Biochemist: The target is a bacterial CYTH domain-containing protein: MNSDKIRERFGHYGVELLEQDTRTRLASLYSLSGEQRITRTLALTRFELPTHPGVEAQDAQIRSGESIGATLRKAGWSIVKNETIDCQVTAGQRFALLGGATLSPEDNVLLRVYTLNITRQDLSIDYAIIAEAYHGEHIAPSTDLPSATKVMPSLSESQALALTDLLAAMQQRD

The starting minibinder is: MKKKKKYYLYLFFFKKNGKPHYSLVYAPEDLSDVLDEIIEAILEELDDDDDDFEILRIARFPFRRR

Here is the predicted structure of the unmutated complex.
């Protein structure tokens, strides 16, 4: 899990809710360096609506600012990440501010978009589309980028919307 | 080989046969030289011809190459 990897590598893990409405959540998954919060993952969640009744209790905890993965697993859900797509862009002003001194706006970061599916016995729910940007100290971007024009496999509409929302959020000031 | 040519990540929004599609594309700043290549690659991915094909929007995002 991403939270376990952050905790193991950096000694601390926390979640800060930056923005949220009914459809989306923008969260900082952070570690501490001294008293400073360092965002190791900037996560955009695009919730499936309406919320499935079987996950309503956990959805309420998540919307209150709790970790998605930890909340779901504690309630007995198995998590499956489907249709994962990776890309890279520069961090942008907002992610660089959140990422501390070792992340500049011009540094490349890895982005990952996936469908978060959860299962329990006979029940399977597509809970959300998640788009994540990773601090390079947490998950390094690839050094082997295409040297020529490259077209990647198609995105679903929900993936494209989640990715676009994350990209816009990374470049915001304030 | 690596001329420090500025490349971008593009998100192509397009319709084919009335249905919306979304493709990520790595390409240079000036698309005019490679746009036909991009469209051919998209259509090849769809296993389809260029009938009823319309680009609706192209969003551009920077990244750095080594």
């Amino acid at each position: 899990m991403n939270s376990d990897k952050i905790r193991e590598r950096f000694g601390h893990y926390g979640v800060e809710l930056l923005e949220q409405d009914t459809r989306t959540r923008l969260a900082s998954l952070y570690s501490l360096s001294g008293e400073q919060r360092i965002t190791r993952t900037l996560a955009l969640t695009r919730f499936e609506l309406p919320t499935h009744p079987g996950v309503e209790a956990q959805d309420a905890q998540i919307r209150s600012g709790e970790s998605i993965g930890a909340t779901l697993r504690k309630a007995g859900w198995s998590i499956v990440k489907n249709e994962t797509i990776d890309c890279q862009v520069t961090a942008g002003q907002r992610f660089a501010l959140l990422g501390g001194a070792t992340l500049s706006p011009e540094d490349n970061v890895l982005l990952r978009v996936y469908t978060l599916n959860i299962t329990r016995q006979d029940l399977s729910i597509d809970y959300a589309i998640i788009a994540e940007a990773y601090h390079g100290e947490h998950i390094a971007p690839s050094t082997d980028l295409p040297s020529a024009t490259k077209v990647m496999p198609s995105l679903s509409e929900s993936q494209a919307l989640a990715l676009t929302d994350l990209l816009a959020a990374m470049q915001q000031r304030d | 080989m690596k001329k420090k040519k500025k490349y971008y990540l593009y998100l192509f929004f397009f319709k084919k046969n009335g249905k919306p599609h979304y493709s990520l594309v790595y390409a240079p700043e000036d698309l005019s030289d490679v746009l036909d290549e991009i469209i051919e690659a998209i259509l090849e991915e769809l296993d389809d011809d260029d009938d009823d094909f319309e680009i609706l929007r192209i969003a551009r995002f920077p990244f750095r190459r080594r």

All structures and binding effects here are computational predictions, not experimental measurements.

How does the binder mutant S23→N compare with the starting design in affinity?

Structural biologist: It is predicted to outperform it. S23, on the binder's second strand, only grazes target S154. Asparagine rests against target V151 and S154 and hydrogen-bonds to the M152 backbone, so the longer amide probably bridges a gap that serine cannot. We carry N23 forward.

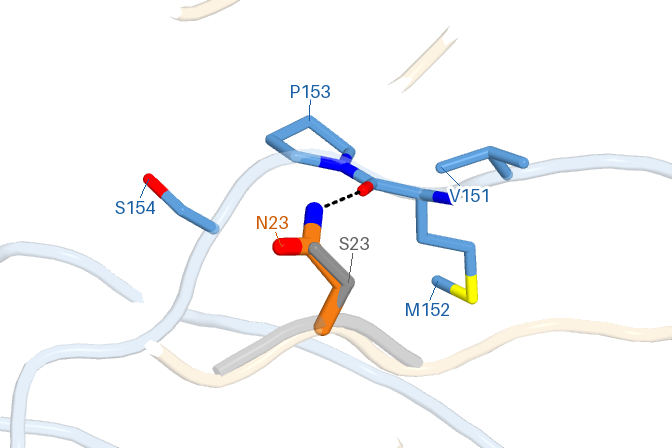
S23→N beside target V151, M152 and S154, with the old side chain gray, the new one orange and the target blue. These views use one predicted model apiece and draw its polar contacts as dashes; only those that persist from model to model count as bonds in the text.

Biochemist: Is L9→K with Y22→F, F61→I and P62→A an upgrade?

Structural biologist: No, a large predicted downgrade, with no reliable binding pose. Binder L9 normally sits against target C87 and V89, and F61 against L167. Putting lysine's charge on that nonpolar surface is a plausible cause, but the mutations cannot be separated.

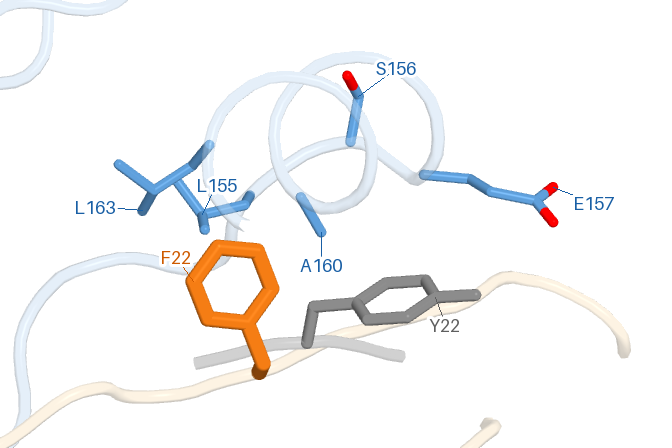
Y22→F overlaid on the earlier design's pose, near target L155, E157 and A160.

Biochemist: How would you categorise F13→Y, N23→Y, I38→Q and R64→T together?

Structural biologist: Strongly affinity-reducing, by prediction. Y23 cannot keep asparagine's bond to target M152, Q38 on the binder's helix leaves target V151, and T64 lacks arginine's salt bridge to target D107. Binder Y26 also loses its backbone bond to target K150, suggesting that the strand pairing loosens.

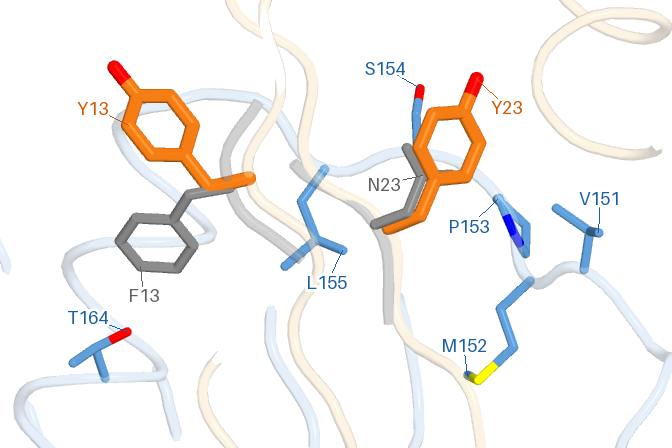
N23→Y and F13→Y, with target V151, M152, S154 and T164.

Biochemist: Does binding survive Y7→H, F61→Y, F63→Y and R65→L intact?

Structural biologist: Yes, and it is predicted to improve. On the binder's third strand, Y63 keeps phenylalanine's packing on target V89 and L145, and gains a hydrogen bond to the P146 backbone, which R65 previously engaged. L65 still covers target L145 and S147, Y61 adds target V89, and H7 retains the bond to target S147. The credit is shared, and this becomes the best design so far.

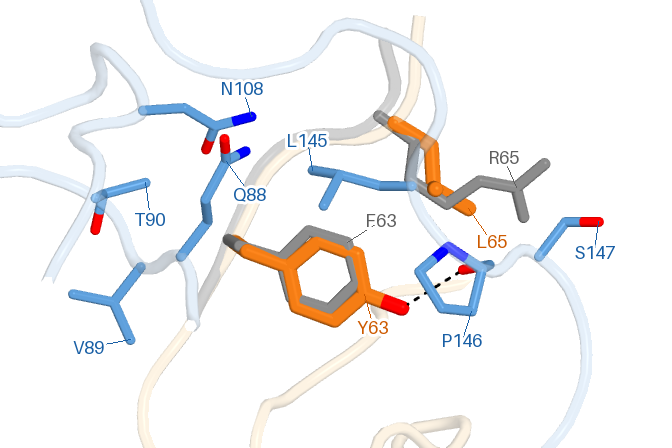
F63→Y and R65→L near target V89, L145, P146 and S147.

Biochemist: What is the expected outcome of L9→F?

Structural biologist: Probably much diminished binding. On the binder's first strand, phenylalanine trades leucine's contact with target C87 for Q88. Binder Y26 and P62 lose their hydrogen bonds to target Q88 and T90. The ring seems too bulky here, prying its neighbours away.

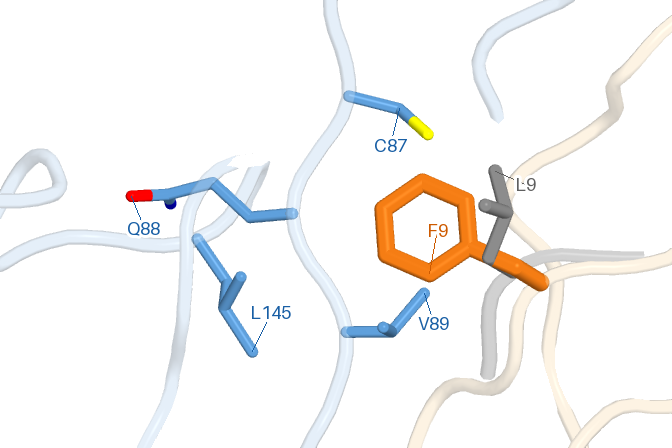
L9→F against target C87, Q88 and V89.

Biochemist: How does N23→D, L24→V, A41→S and R64→K compare with the best design so far?

Structural biologist: It is predicted to fall far short, and no convincing complex emerges. Aspartate lacks the donor that N23 offers the target's M152 backbone, while serine adds polarity where A41 meets target V151. Either could matter, as could the shorter side chain at 24.

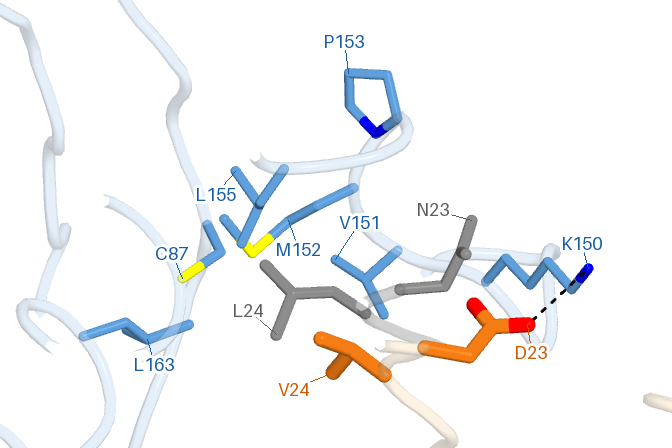
L24→V and N23→D near target C87, M152, L155 and L163.

Biochemist: Is F13→Y with L24→A, E37→S and E45→K an upgrade?

Structural biologist: No, a predicted sidegrade, which we leave behind. A24 keeps its contact and backbone bond with target M152 but loses leucine's reach to C87, L155 and L163. Binder Y26 and L11 pick up target C87 and L163, perhaps compensating. The helix's contacts through E37 and E45 also vanish, so they appear dispensable in this combination.

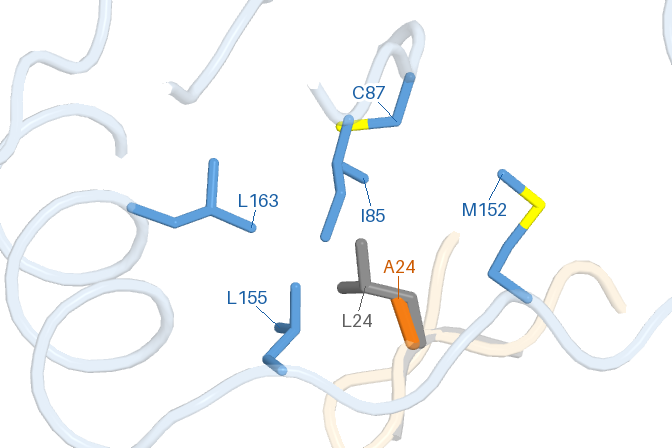
L24→A facing target C87, M152, L155 and L163.

Biochemist: How would you categorise P62→H?

Structural biologist: Affinity-neutral in the prediction. Both residues bond to target T90 backbone to backbone, an interaction that need not depend on the side chain. Proline stays for now.

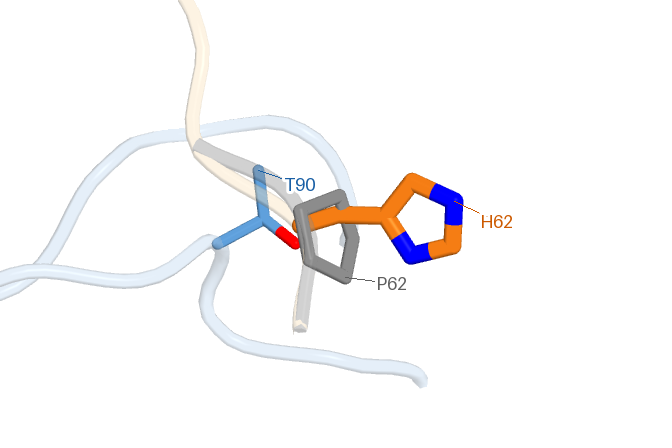
P62→H beside target T90.

Biochemist: Does binding survive L11→F, I42→E, Y63→N and R64→G intact?

Structural biologist: No, it is predicted to weaken greatly. F11 gains packing on target L163 and L167, but N63 and G64 have no lasting contacts. Tyrosine's hold on target V89, L145 and P146 is gone, as is arginine's on T90, E106 and N108. That probably outweighs any gain.

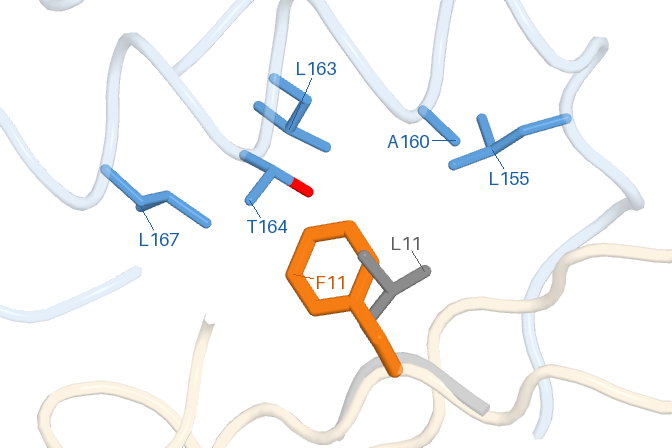
L11→F near target L163, T164 and L167.

Biochemist: What do you expect from L9→N, Y22→K, N23→L and Y63→S?

Structural biologist: Probably far weaker binding, with no dependable pose. Polar residues replace binder L9 and Y63, both of which cover target V89. Lysine removes the ring lying on target E157 and A160, and L23's side chain cannot hydrogen-bond to target M152. Any of these could contribute.

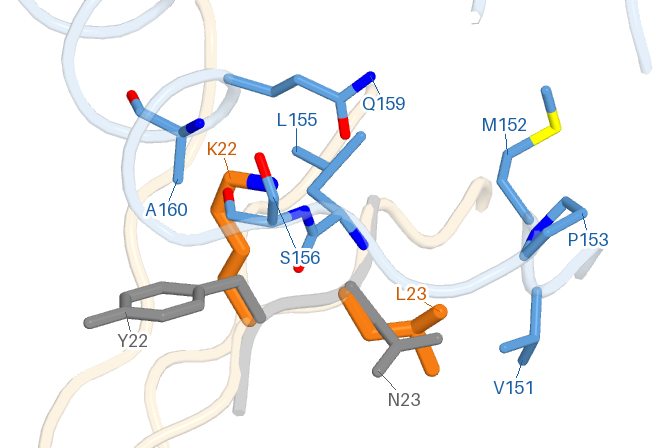
Y22→K and N23→L overlaid on the earlier design's pose, near target M152, L155 and A160.

Biochemist: How does H7→T, Y22→I, Y26→Q and P28→T compare with the best design so far?

Structural biologist: It falls well short in the prediction. I22 loses tyrosine's hydrogen bond to target E157, and Q26 no longer packs on target P146 or M152. T7 leaves target S147 for new bonds to T90 and N108, which may signal a displaced first strand rather than a better fit.

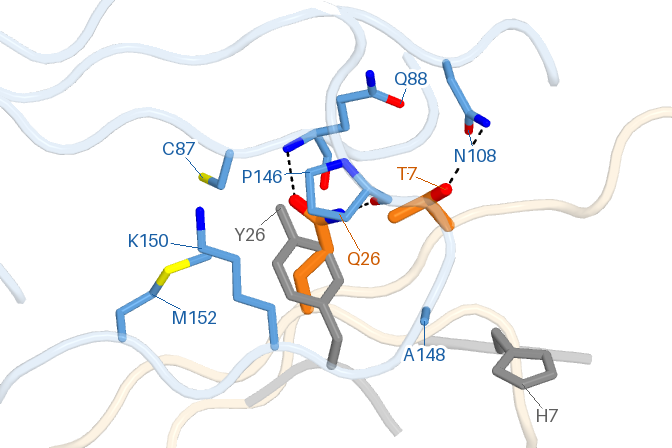
Y26→Q and H7→T, with target Q88, N108, P146 and M152.

Biochemist: Is R66→F an upgrade?

Structural biologist: No, more of a sidegrade in predicted affinity. The binder's last residue merely brushes target T143, and phenylalanine adds only a glancing contact with N108. It seems too peripheral to matter, so arginine stays.

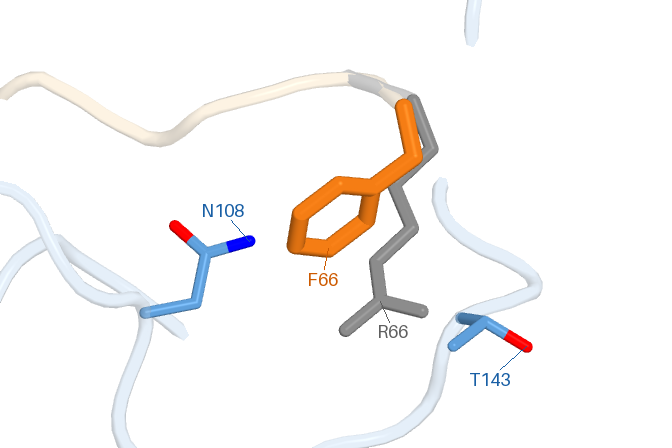
R66→F near target N108 and T143.

Biochemist: How would you categorise Y26→L?

Structural biologist: Affinity-reducing, according to the prediction. Leucine preserves the backbone bond to target K150 and the packing on P146, but loses M152 and the hydrogen bond to Q88. Binder Y63 also loses its bond to target P146. Tyrosine's long, flat side chain probably fills this site better.

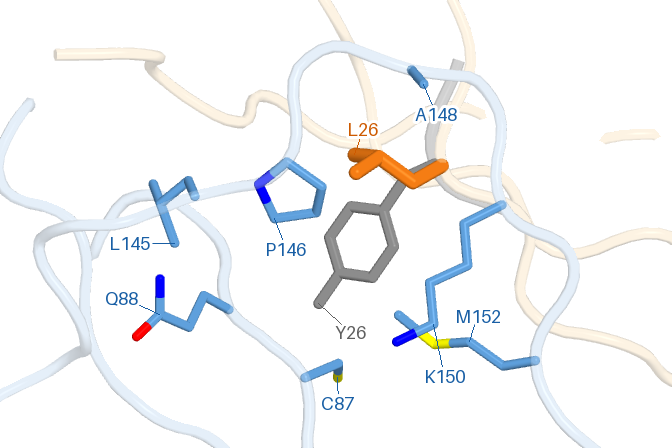
Y26→L among target Q88, P146, K150 and M152.

Biochemist: Does binding survive V25→I intact?

Structural biologist: Yes, it is predicted to be about the same. Both branched side chains lean on target V151, and the extra carbon finds no new partner. We keep valine.

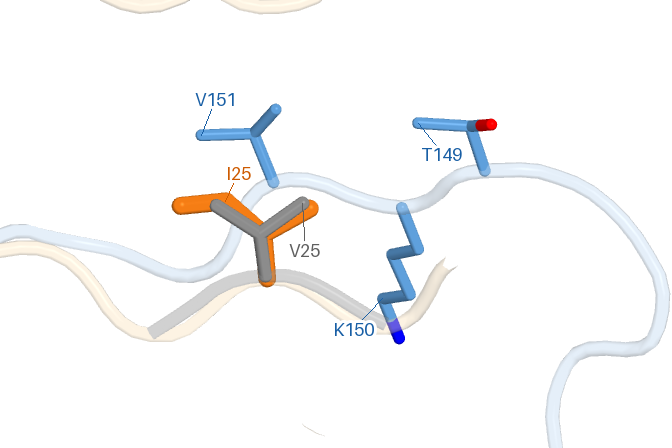
V25→I beside target V151.

Biochemist: What is the expected outcome of L9→M, Y22→F, I38→Y and Y63→S?

Structural biologist: Probably a steep drop in binding. M9 keeps leucine's partners, but F22 has no hydroxyl for target E157, and Y38 loses target T149. S63 makes hydrogen bonds to target Q88 and N108 while abandoning V89, L145 and P146. Binder A41 and E45 lose contact too, so blame cannot be assigned to one change.

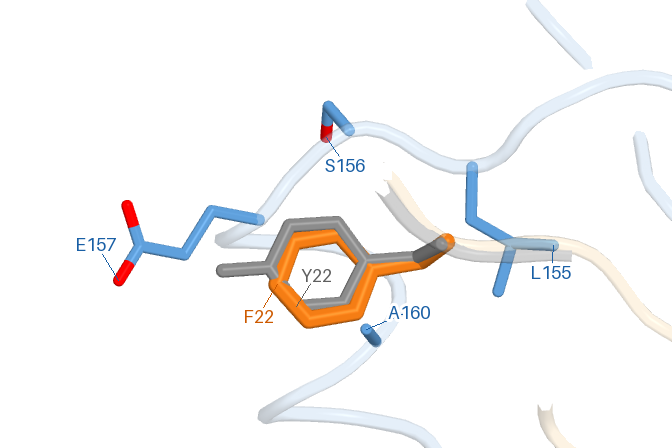
Y22→F next to target L155, E157 and A160.

Biochemist: How does L9→V, L24→G, Y26→F and R64→M compare with the best design so far?

Structural biologist: It is predicted to fall far below it, with no trustworthy pose. Binder L9 and L24 both cover target C87, and shrinking them together may leave a cavity. Glycine may also destabilise the strand that pairs with target M152.

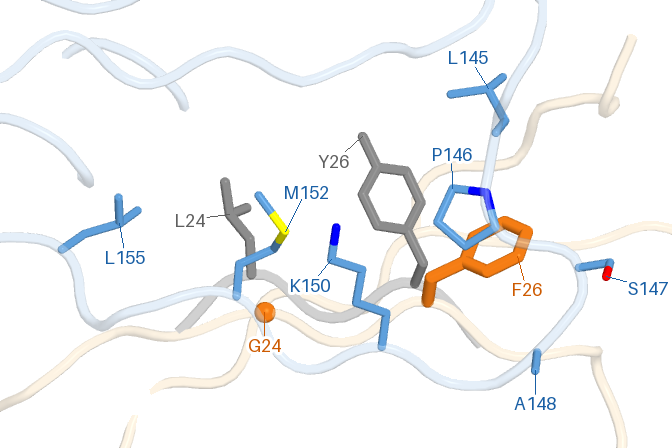
Y26→F and L24→G overlaid on the earlier design's pose, near target P146, K150, M152 and L155.

Biochemist: Is Y22→H with N23→Q, Y26→A and R66→K an upgrade?

Structural biologist: No, a severe predicted downgrade, without a credible docked structure. Alanine removes the ring that covers target P146 and M152, where leucine already fares worse. The changes at 22 and 23 may further disturb the bonds to target E157 and M152.

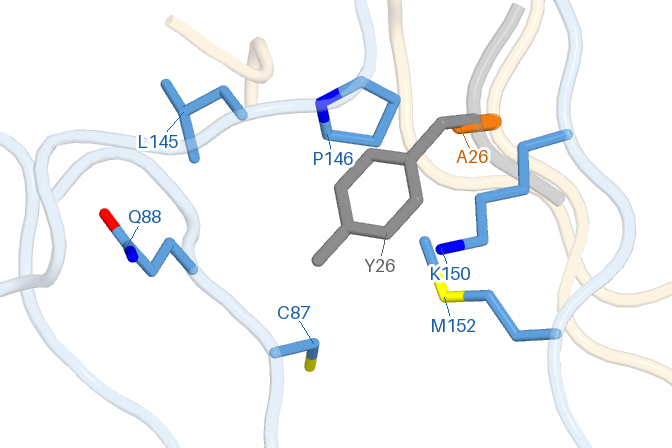
Y26→A near target Q88, P146 and M152.

Biochemist: How would you categorise L9→Q, L24→Y, Y61→M and Y63→F?

Structural biologist: Sharply affinity-reducing in the prediction, and the binder's placement is uncertain. Glutamine brings polarity to target C87 and V89, while tyrosine may overcrowd leucine's spot among target C87, M152, L155 and L163. F63 cannot bond to target P146, although the starting design docks with phenylalanine there.

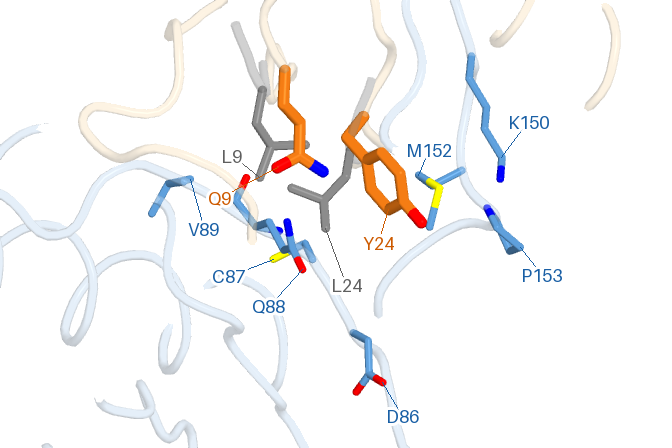
L24→Y and L9→Q overlaid on the earlier design's pose, near target C87, V89 and M152.

Biochemist: Does binding survive K19→E, L46→Y, P62→H and R64→W intact?

Structural biologist: Yes, and the prediction improves, so all are kept. H62 retains the backbone bond to target T90, packs against it and hydrogen-bonds to E106. W64 keeps the backbone bond to target N108 and exchanges arginine's packing for hydrogen bonds to E106. Y46 only skims target S154, E19 makes no stable contact, and binder Y26 loses its bond to target Q88. Since P62→H alone is neutral, the gain appears to need at least one of the other mutations.

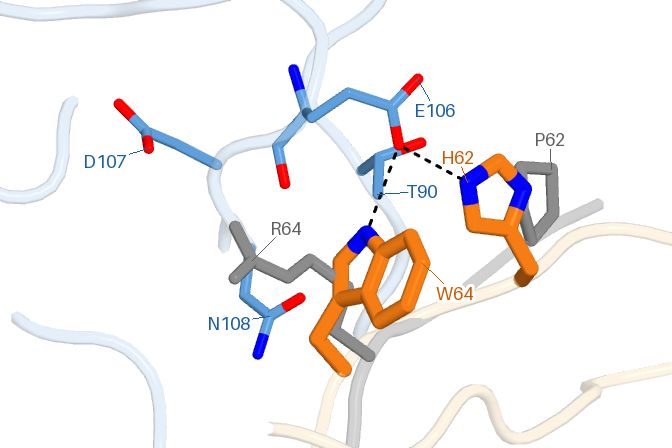
R64→W and P62→H beside target T90, E106 and N108.

Biochemist: Which design is best overall?

Structural biologist: That last mutant, which has a confidently modelled interface and is predicted to bind far better than the start. It carries Y7→H, K19→E, S23→N, L46→Y, F61→Y, P62→H, F63→Y, R64→W and R65→L.

Its sequence is: MKKKKKHYLYLFFFKKNGEPHYNLVYAPEDLSDVLDEIIEAILEEYDDDDDDFEILRIARYHYWLR

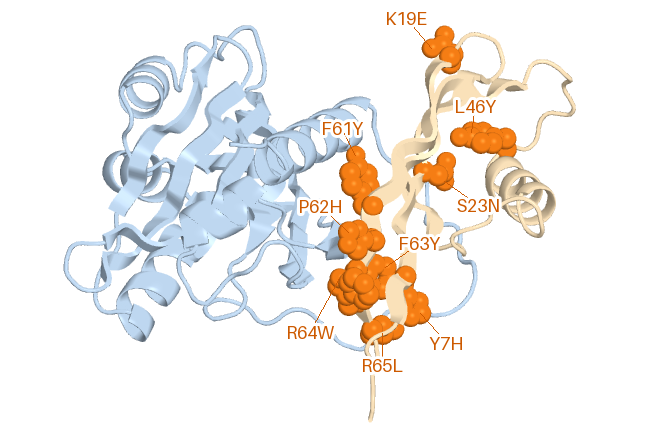
The final complex, with the target pale blue, the binder pale orange and side chains that differ from the start as orange spheres.

Biochemist: What does this target want from a binder?

Structural biologist: The predictions favor backbone pairing in two places: binder 22, 24 and 26 with target L155, M152 and K150, and binder 62 and 64 with target T90 and N108.

Around that framework, they favor leucine at 9 against target C87, asparagine at 23 to bond to the M152 backbone, and tyrosine at 26 over P146 and M152. Binder 24 suits leucine, although alanine is tolerated in one combination, and nonpolar residues at 25, 38 and 41 cover target V151.

The evidence elsewhere comes from grouped mutations. It favors tyrosines at binder 22, 61 and 63, which combine packing with, at 22 and 63, hydrogen bonds to target E157 and P146. H62 and W64 supply hydrogen-bond partners for target E106.

The clearest things to avoid are phenylalanine at binder 9 and leucine at 26. Mutants with polar residues at 9 or small polar ones at 63 also fare badly in the predictions, though always alongside other changes. Isoleucine at 25 and phenylalanine at 66 bring no expected gain.